Nanobody substitutions against a bacterial ABM domain-containing protein

The target is an ABM domain-containing protein from bacteria: MIKIVAKNMLKEGHKEKFIKLAEELIEKSRQEAGCISYGLFEDINDDSILTFIEEWEDKKAIEKHNNTEHFKRIIPLLAELRVDKESNLYKEI

The starting nanobody, numbered sequentially rather than by an antibody scheme: QVQLQESGGGLVQPGGSLRLSCAASGYTFDVLFENWVRQAPGEGREWVSGISADGEEIYYADSVKGRFTIARDNVKNTLYLLMDSLKSDDTAVYYCARMEFDEETYDDEVYWGQGTQVTVSS

Computed backbone of the complex, before any changes:
């Protein structure tokens, strides 16, 4: 199991559009083989930071995810709405 | 980093045709996907079409299916959008967007061009 924590620091005034686009990404990602969980979370101290927290069976599942139509189409649109991002991958110990 | 530059926009009458180009230069990682995205005045960006690096996967928005054709020239490192049967609703700034994957950081990177204006009016 690989956990991804993908933090997005949003441009001012773009939160609603980001969430709207993310709804489709989440729904379709949860239907993928090898997706254990996929969700979007708001930082409790800074509501301009929205973080995807994802769990995948293995790196092969992540590779397939990165090649899906919904990832390829939606990710560029989300990227335009943020000023910065930080992604980290973890395994359970 | 890759740099993207669109060209080929202009003023055209309804029913006309244009070919847009997006030339890529500079340092690149693994190209995953390339897109055309457009933005009409006062609106958000709308995805138009996408193509995989090997050209095997091609997708179109319903609004442009049958009228637009996406293609790549891997030798020239150039993305194209052939637009036929243009309508006033196609008036927008057209951007190319490239998604690359960095295996070291295990992260995607998205690069945008500066855009080219397409205006369809009588």
């Amino acid at each position: 199991m690989i956990k991804i924590v993908a933090k997005n620091m949003l441009k001012e005034g773009h939160k609603e559009k980001f969430i709207k686009l993310a709804e489709e990404l989440i729904e379709k990602s949860r239907q993928e083989a090898g997706c254990i969980s996929y969700g979007l979370f708001e930082d409790i101290n800074d509501d301009s930071i929205l973080t995807f927290i994802e769990e995948w069976e293995d790196k092969k599942a992540i590779e397939k995810h990165n090649n899906t139509e919904h990832f390829k189409r939606i990710i560029p649109l989300l990227a335009e709405l943020r000023v910065d991002k930080e992604s980290n991958l973890y395994k359970e110990i | 980093q890759v740099q993207l530059q669109e060209s080929g926009g202009g003023l055209v009458q309804p029913g006309g045709s244009l070919r847009l180009s997006c030339a890529a230069s500079g340092y690149t990682f693994d190209v995953l996907f390339e897109n055309w995205v457009r933005q009409a005045p006062g609106e958000g960006r709308e995805w138009v079409s996408g193509i995989s690096a090997d050209g095997e996967e091609i997708y179109y928005a319903d609004s442009v299916k049958g009228r637009f054709t996406i293609a790549r020239d891997n030798v020239k490192n150039t993305l194209y959008l052939l637009m036929d049967s243009l309508k006033s609703d196609d008036t927008a700034v057209y951007y190319c967007a490239r998604m690359e994957f960095d295996e070291e950081t295990y992260d995607d990177e998205v690069y945008w061009g500066q855009g080219t204006q397409v205006t369809v009016s009588s």

The structures and binding effects described here are computed rather than measured, and they may be mistaken.

1. Q: After F33S, does predicted binding to the target go down? A: Yes, it goes down. The binder's Phe33, in CDR1, rests against Lys72 on a target helix, and with serine no reliable binding pose emerges. Lysine has a long hydrocarbon stem, which a phenyl ring probably covers better than a small polar group can. The starting design remains the parent sequence.

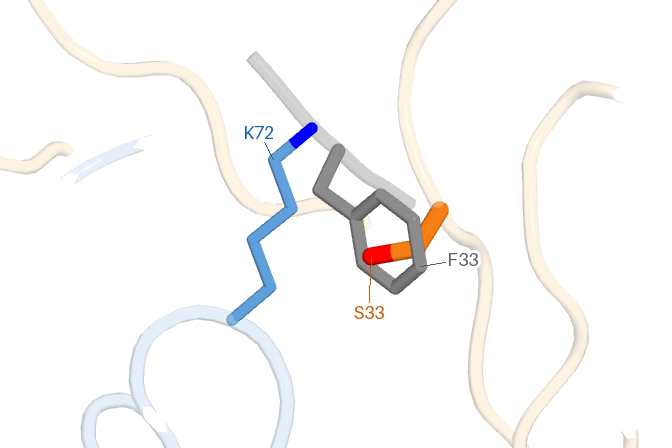
F33S beside target Lys72, with the old side chain in gray, the new one in orange and the target's residues in blue. In every panel, a dashed line is a polar contact in that particular model; the text counts only contacts that most of the models share.

2. Q: What is the predicted effect of V110F on binding? A: Negative. Val110 in the binder's CDR3 sits against the target's helical Pro76 and Ala79, whereas the variant cannot be placed with confidence. These short target side chains may bring the helix too close to leave room for a ring. Valine stays.

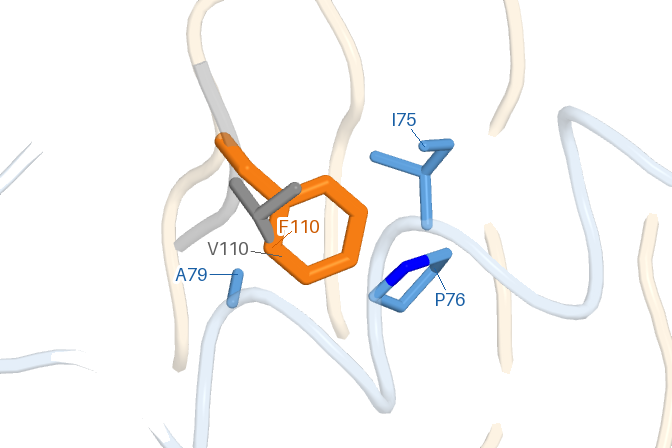
V110F with target Ile75, Pro76 and Ala79.

3. Q: Does Y106W give better predicted affinity than the parent sequence? A: No, about equal. The binder's Tyr106, in CDR3, touches target Lys59, Ile62 and Leu89 and hydrogen-bonds to the Lys59 backbone. Tryptophan keeps the packing, loses the bond and also reaches target Glu63. The changes may offset each other, and the substitution is not kept.

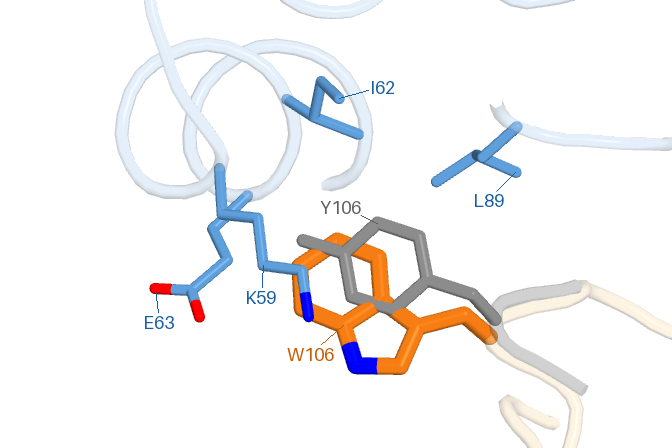
Y106W among target Lys59, Ile62, Glu63 and Leu89.

4. Q: Should I prioritize Y59K when choosing binders to make? A: No, predicted binding falls. The binder's Tyr59, in CDR2, lies against target Glu69. Lysine might seem a natural partner for that acid, but the variant has no dependable pose, suggesting that the ring's packing is worth more here than an opposite charge.

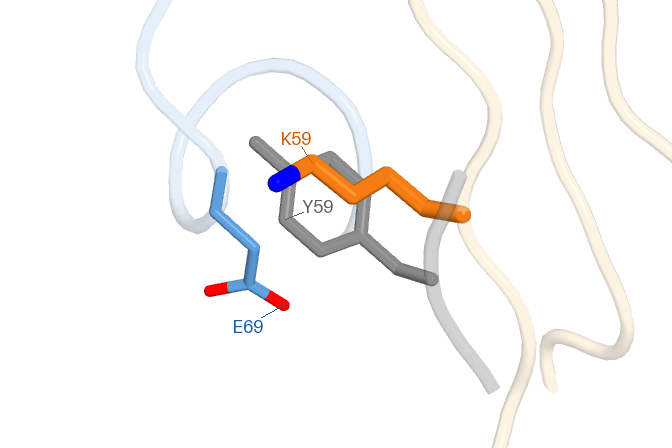
Y59K beside target Glu69.

5. Q: Is the T28S variant predicted to bind more strongly than the parent sequence? A: No, it is equivalent. Neither threonine nor serine at this CDR1 position makes a lasting contact with the target, so removing a methyl group probably matters little. The parent sequence is unchanged.

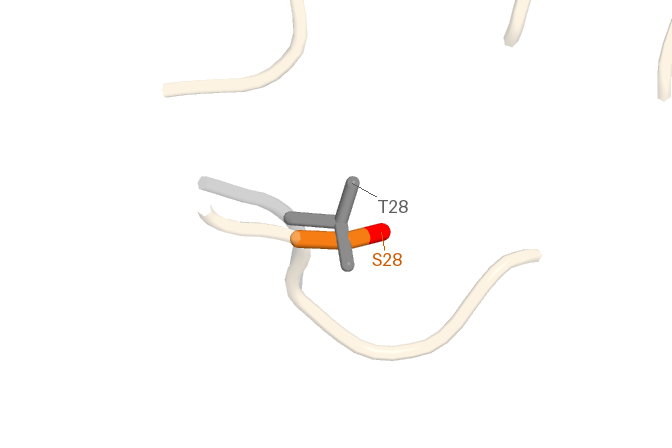
T28S, with no target residue close enough to draw.

6. Q: After D108E and V110A together, does predicted binding drop? A: Yes, it drops. In the binder's CDR3, Asp108 touches target Phe71 and holds Lys85, on a target strand, through a salt bridge and a backbone hydrogen bond. Binder Val110 meets target Pro76 and Ala79. The variant yields no trustworthy pose. A longer acid could fit poorly, or alanine could leave a gap, but the effects cannot be separated. Neither is kept.

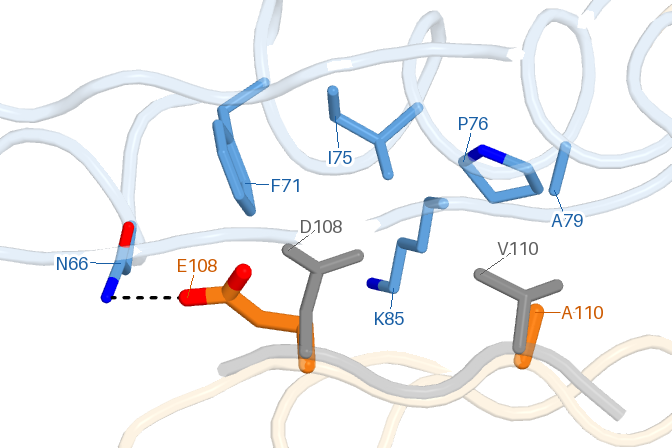
D108E and V110A with target Asn66, Phe71, Ile75, Pro76, Ala79 and Lys85.

7. Q: What does Y106F do to predicted binding? A: Improves it. Removing the hydroxyl gives up the hydrogen bond to the target's Lys59 backbone, while the ring keeps its contacts with target Lys59, Ile62 and Leu89 and adds Glu63. Nonpolar fit appears to matter more in this patch than that bond. This variant becomes the parent sequence.

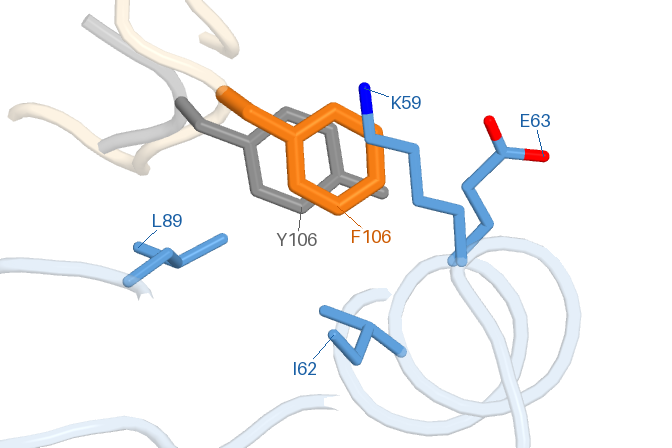
Y106F among target Lys59, Ile62, Glu63 and Leu89.

8. Q: Does F33E improve on the predicted affinity of the parent sequence? A: No, it is far poorer. Glutamate could in principle pair with target Lys72, but replacing the ring that packs there leaves no reliable pose. Like the serine variant, this suggests that the position needs nonpolar surface against the lysine's stem. The binder keeps Phe33.

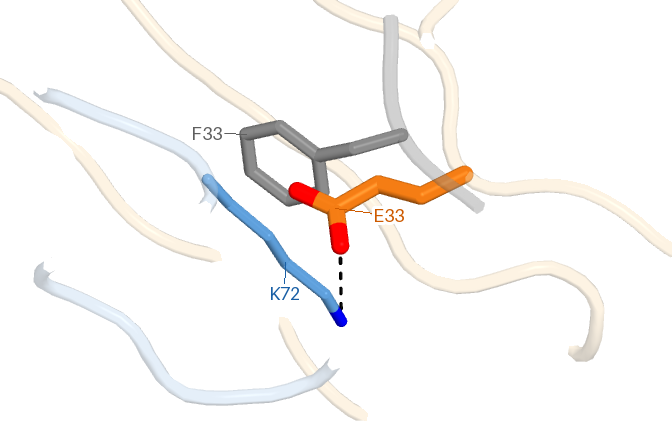
F33E beside target Lys72.

9. Q: Does F106H deserve priority for production? A: No, predicted binding falls sharply. The binder's Phe106 contacts target Lys59, Ile62, Glu63 and Leu89, while the histidine variant cannot be confidently positioned. Histidine is aromatic but smaller and more polar, which probably suits the isoleucine and leucine poorly.

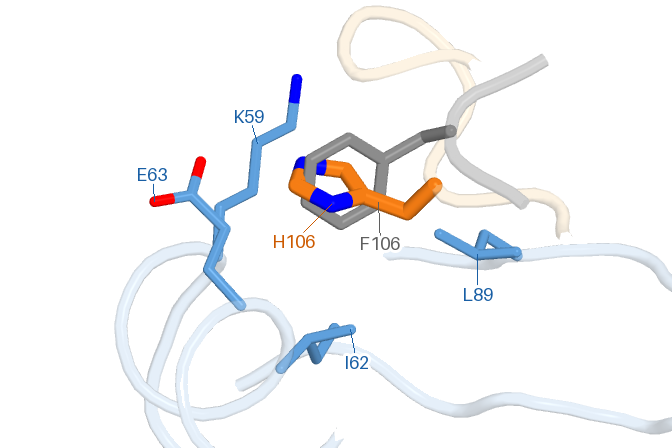
F106H among target Lys59, Ile62, Glu63 and Leu89.

10. Q: Is the F101I variant expected to be a stronger binder than the parent sequence? A: Yes, stronger. Phe101 in the binder's CDR3 only grazes target Asn66, whereas isoleucine settles against it. Relative to the parent sequence, binder Leu32 also gains contact with target Lys72, and framework Val37 with target Leu77. The smaller, branched side chain may let the binder sit closer to the helical surface. F101I is carried forward.

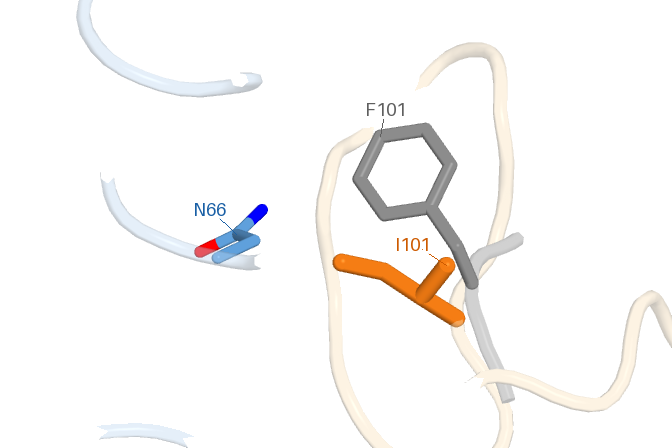
F101I beside target Asn66.

11. Q: After M99L, does modelled binding go down? A: No, it goes up instead. The binder's Met99, in CDR3, touches target Phe71, Lys72, Ile75 and Pro76, and leucine keeps only the first two. Elsewhere, however, binder Ile101 reaches target Phe71, binder Asp108 forms a salt bridge with Arg82 in a target loop, and framework Trp112 hydrogen-bonds to the target's Pro76 backbone. The shorter leucine may help its neighbours fit. M99L joins the parent sequence.

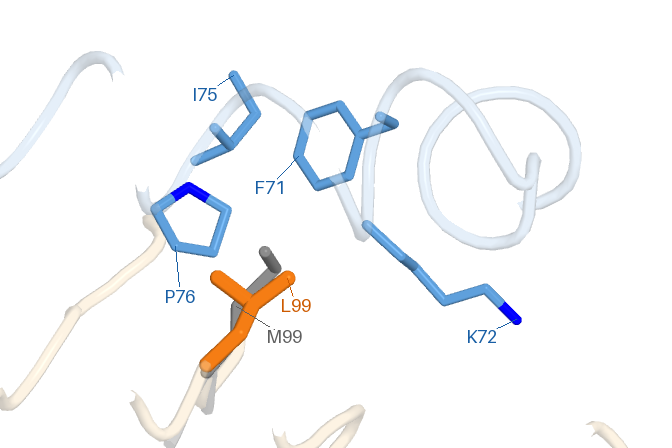
M99L with target Phe71, Lys72, Ile75 and Pro76.

12. Q: Briefly, what is the predicted effect of L32Y with D108E? A: Strongly negative. In the binder's CDR1, Tyr32 loses leucine's contact with target Lys72. Binder Glu108 keeps the salt bridge to target Arg82 and touches Ile75 and Lys85, but loses both the salt bridge and the backbone hydrogen bond to Lys85. Among other shifts, binder Glu57 loses its salt bridge to target Lys72. These losses may outweigh new contacts, such as a hydrogen bond from binder Trp112 to target Glu80. This variant alone cannot apportion the blame, and the pair is dropped.

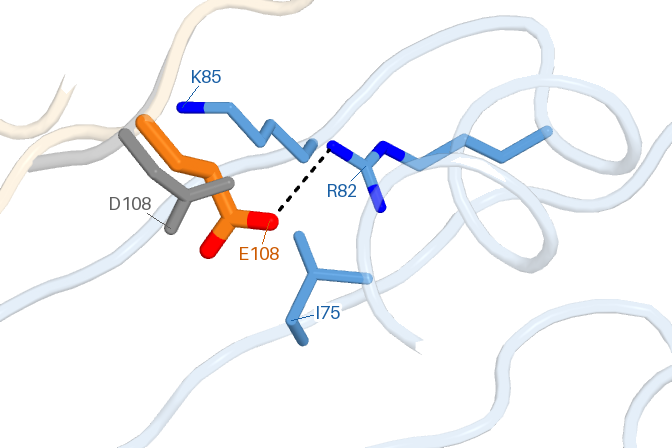
D108E with target Ile75, Arg82 and Lys85.

13. Q: Does L32Y alone give better predicted affinity than the parent sequence? A: No, poorer. Leucine packs against target Lys72, while tyrosine only brushes it, which may explain the decline. The loss is smaller than with the preceding pair, suggesting that D108E does additional harm there. The parent sequence stays as it is.

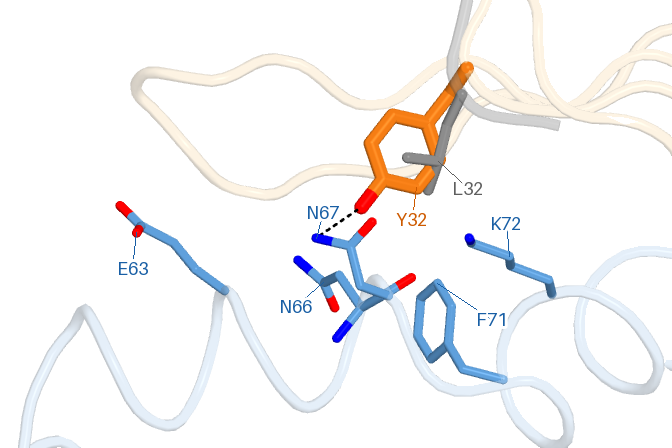
L32Y with target Glu63, Asn66, Asn67, Phe71 and Lys72.

14. Q: Should I favor D30G when choosing what to make? A: There is no particular reason to, as predicted binding is about the same. The binder's Asp30, in CDR1, has no persistent target contact, and neither does glycine. The substitution is not adopted.

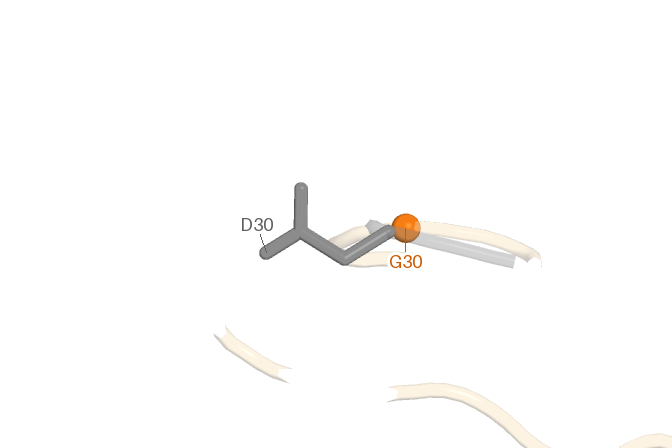
D30G, with no target residue near enough to show.

15. Q: Is the variant with E57L and F106Q a stronger predicted binder than the parent sequence? A: No, much weaker. In the binder's CDR2, the Glu57 salt bridge to target Lys72 gives way to a glancing leucine contact. Binder Gln106 leaves target Lys59, Ile62, Glu63 and Leu89, instead touching Ile4 and hydrogen-bonding to Asn66. Binder Leu32 and Leu99 gain contacts, but the framework's Val37 and Trp112 lose their hold on target Leu77 and Pro76, respectively. Either substitution or both could be responsible, and neither is kept.

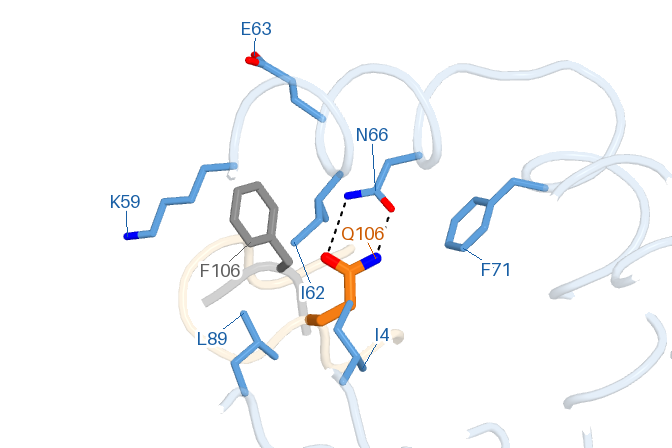
F106Q with target Ile4, Lys59, Ile62, Glu63, Asn66, Phe71 and Leu89.

16. Q: After E56S, does predicted binding decline? A: No, it stays level. Unlike neighbouring Glu57, this CDR2 position in the binder does not consistently meet the target with either side chain, so its charge seems unimportant. The parent sequence retains glutamate.

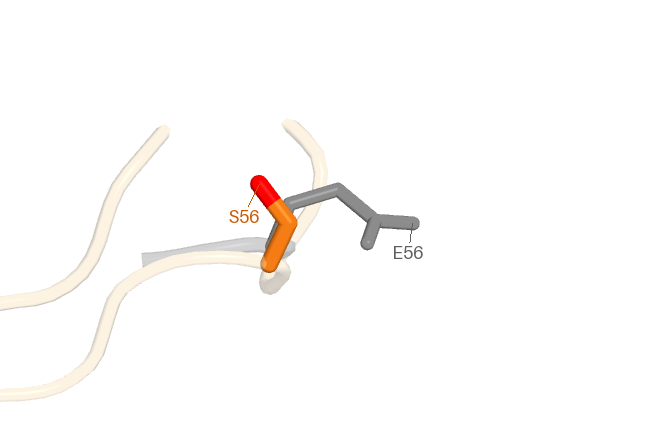
E56S, with no target residue within drawing range.

17. Q: What is the computed effect of F106W on binding? A: Negative. Tryptophan still touches target Lys59, Ile62 and Leu89, but not Glu63. Binder Asp108 loses its salt bridge to target Arg82 while gaining contact with Phe71, and binder Leu32 reaches target Asn66. The larger ring may shift CDR3. This agrees with tryptophan only matching tyrosine earlier, and phenylalanine stays.

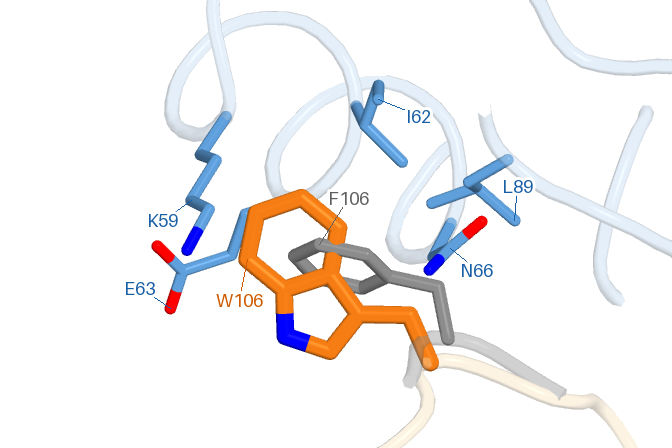
F106W among target Lys59, Ile62, Glu63, Asn66 and Leu89.

18. Q: Does F33Y give higher expected affinity than the parent sequence? A: No, lower. Both rings lie against target Lys72, so the contacts do not explain the difference. The added hydroxyl may be unwelcome, which would fit the losses with polar serine and glutamate. The binder retains Phe33.

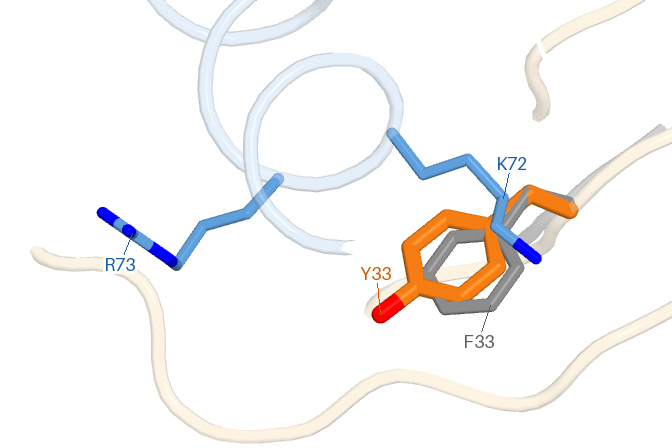
F33Y beside target Lys72 and Arg73.

19. Q: Should I prioritize L32Y combined with E34D? A: Yes, predicted binding rises. Binder Tyr32 loses leucine's contact with target Lys72, and position 34, also in CDR1, has no lasting target contact with either acid. Framework Trp47 gains target Leu77, while Trp112 loses that contact and its hydrogen bond to the target's Pro76 backbone. These shifts do not explain the gain. Because L32Y alone harms the same parent sequence, E34D appears to make the difference, though whether it helps without L32Y is unknown. Both are kept.

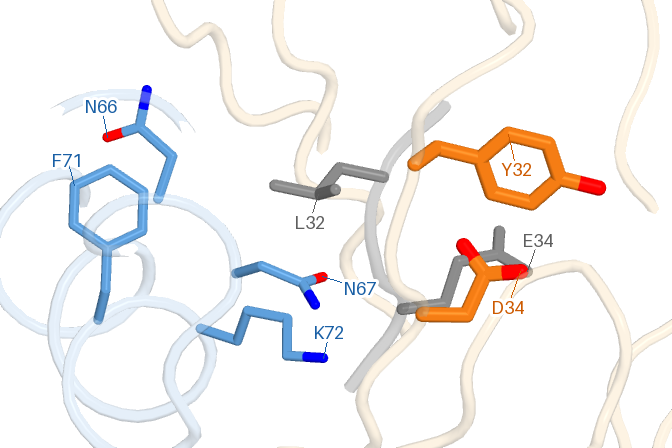
L32Y and E34D with target Asn66, Asn67, Phe71 and Lys72.

The best design overall carries L32Y, E34D, M99L, F101I and Y106F, has a confidently modelled interface, and is predicted to bind far better than the start: QVQLQESGGGLVQPGGSLRLSCAASGYTFDVYFDNWVRQAPGEGREWVSGISADGEEIYYADSVKGRFTIARDNVKNTLYLLMDSLKSDDTAVYYCARLEIDEETFDDEVYWGQGTQVTVSS

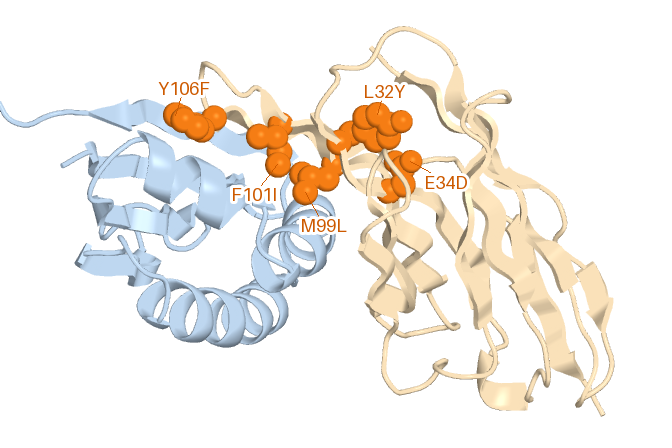
The final complex, with the target in pale blue, the binder in pale orange and the side chains that differ from the start as orange spheres.

Against this target, the predictions favor nonpolar CDR3 side chains of the right size. Binder Phe106 suits the patch of target Lys59, Ile62, Glu63 and Leu89 better than tyrosine, tryptophan or histidine does. Binder Leu99 and Ile101 cover target Asn66, Phe71 and Lys72, and Val110 fits against target Pro76 and Ala79. Outside CDR3, the favored binder has Phe33 on target Lys72 and Tyr59 on target Glu69, and it benefits from Tyr32 only when tested alongside Asp34.

The best modelled interface also holds salt bridges from binder Glu57, Asp108 and Arg45 to target Lys72, Lys85 and Glu80, respectively. Framework Val37, Trp47 and Trp112 cover target Arg73, Pro76, Leu77 and Glu80, although no variant tests the framework. The predictions argue against polar or charged replacements for the binder's rings at 33, 59 and 106, even beside an opposite charge, against extra bulk at 106 or 110, and probably against lengthening Asp108.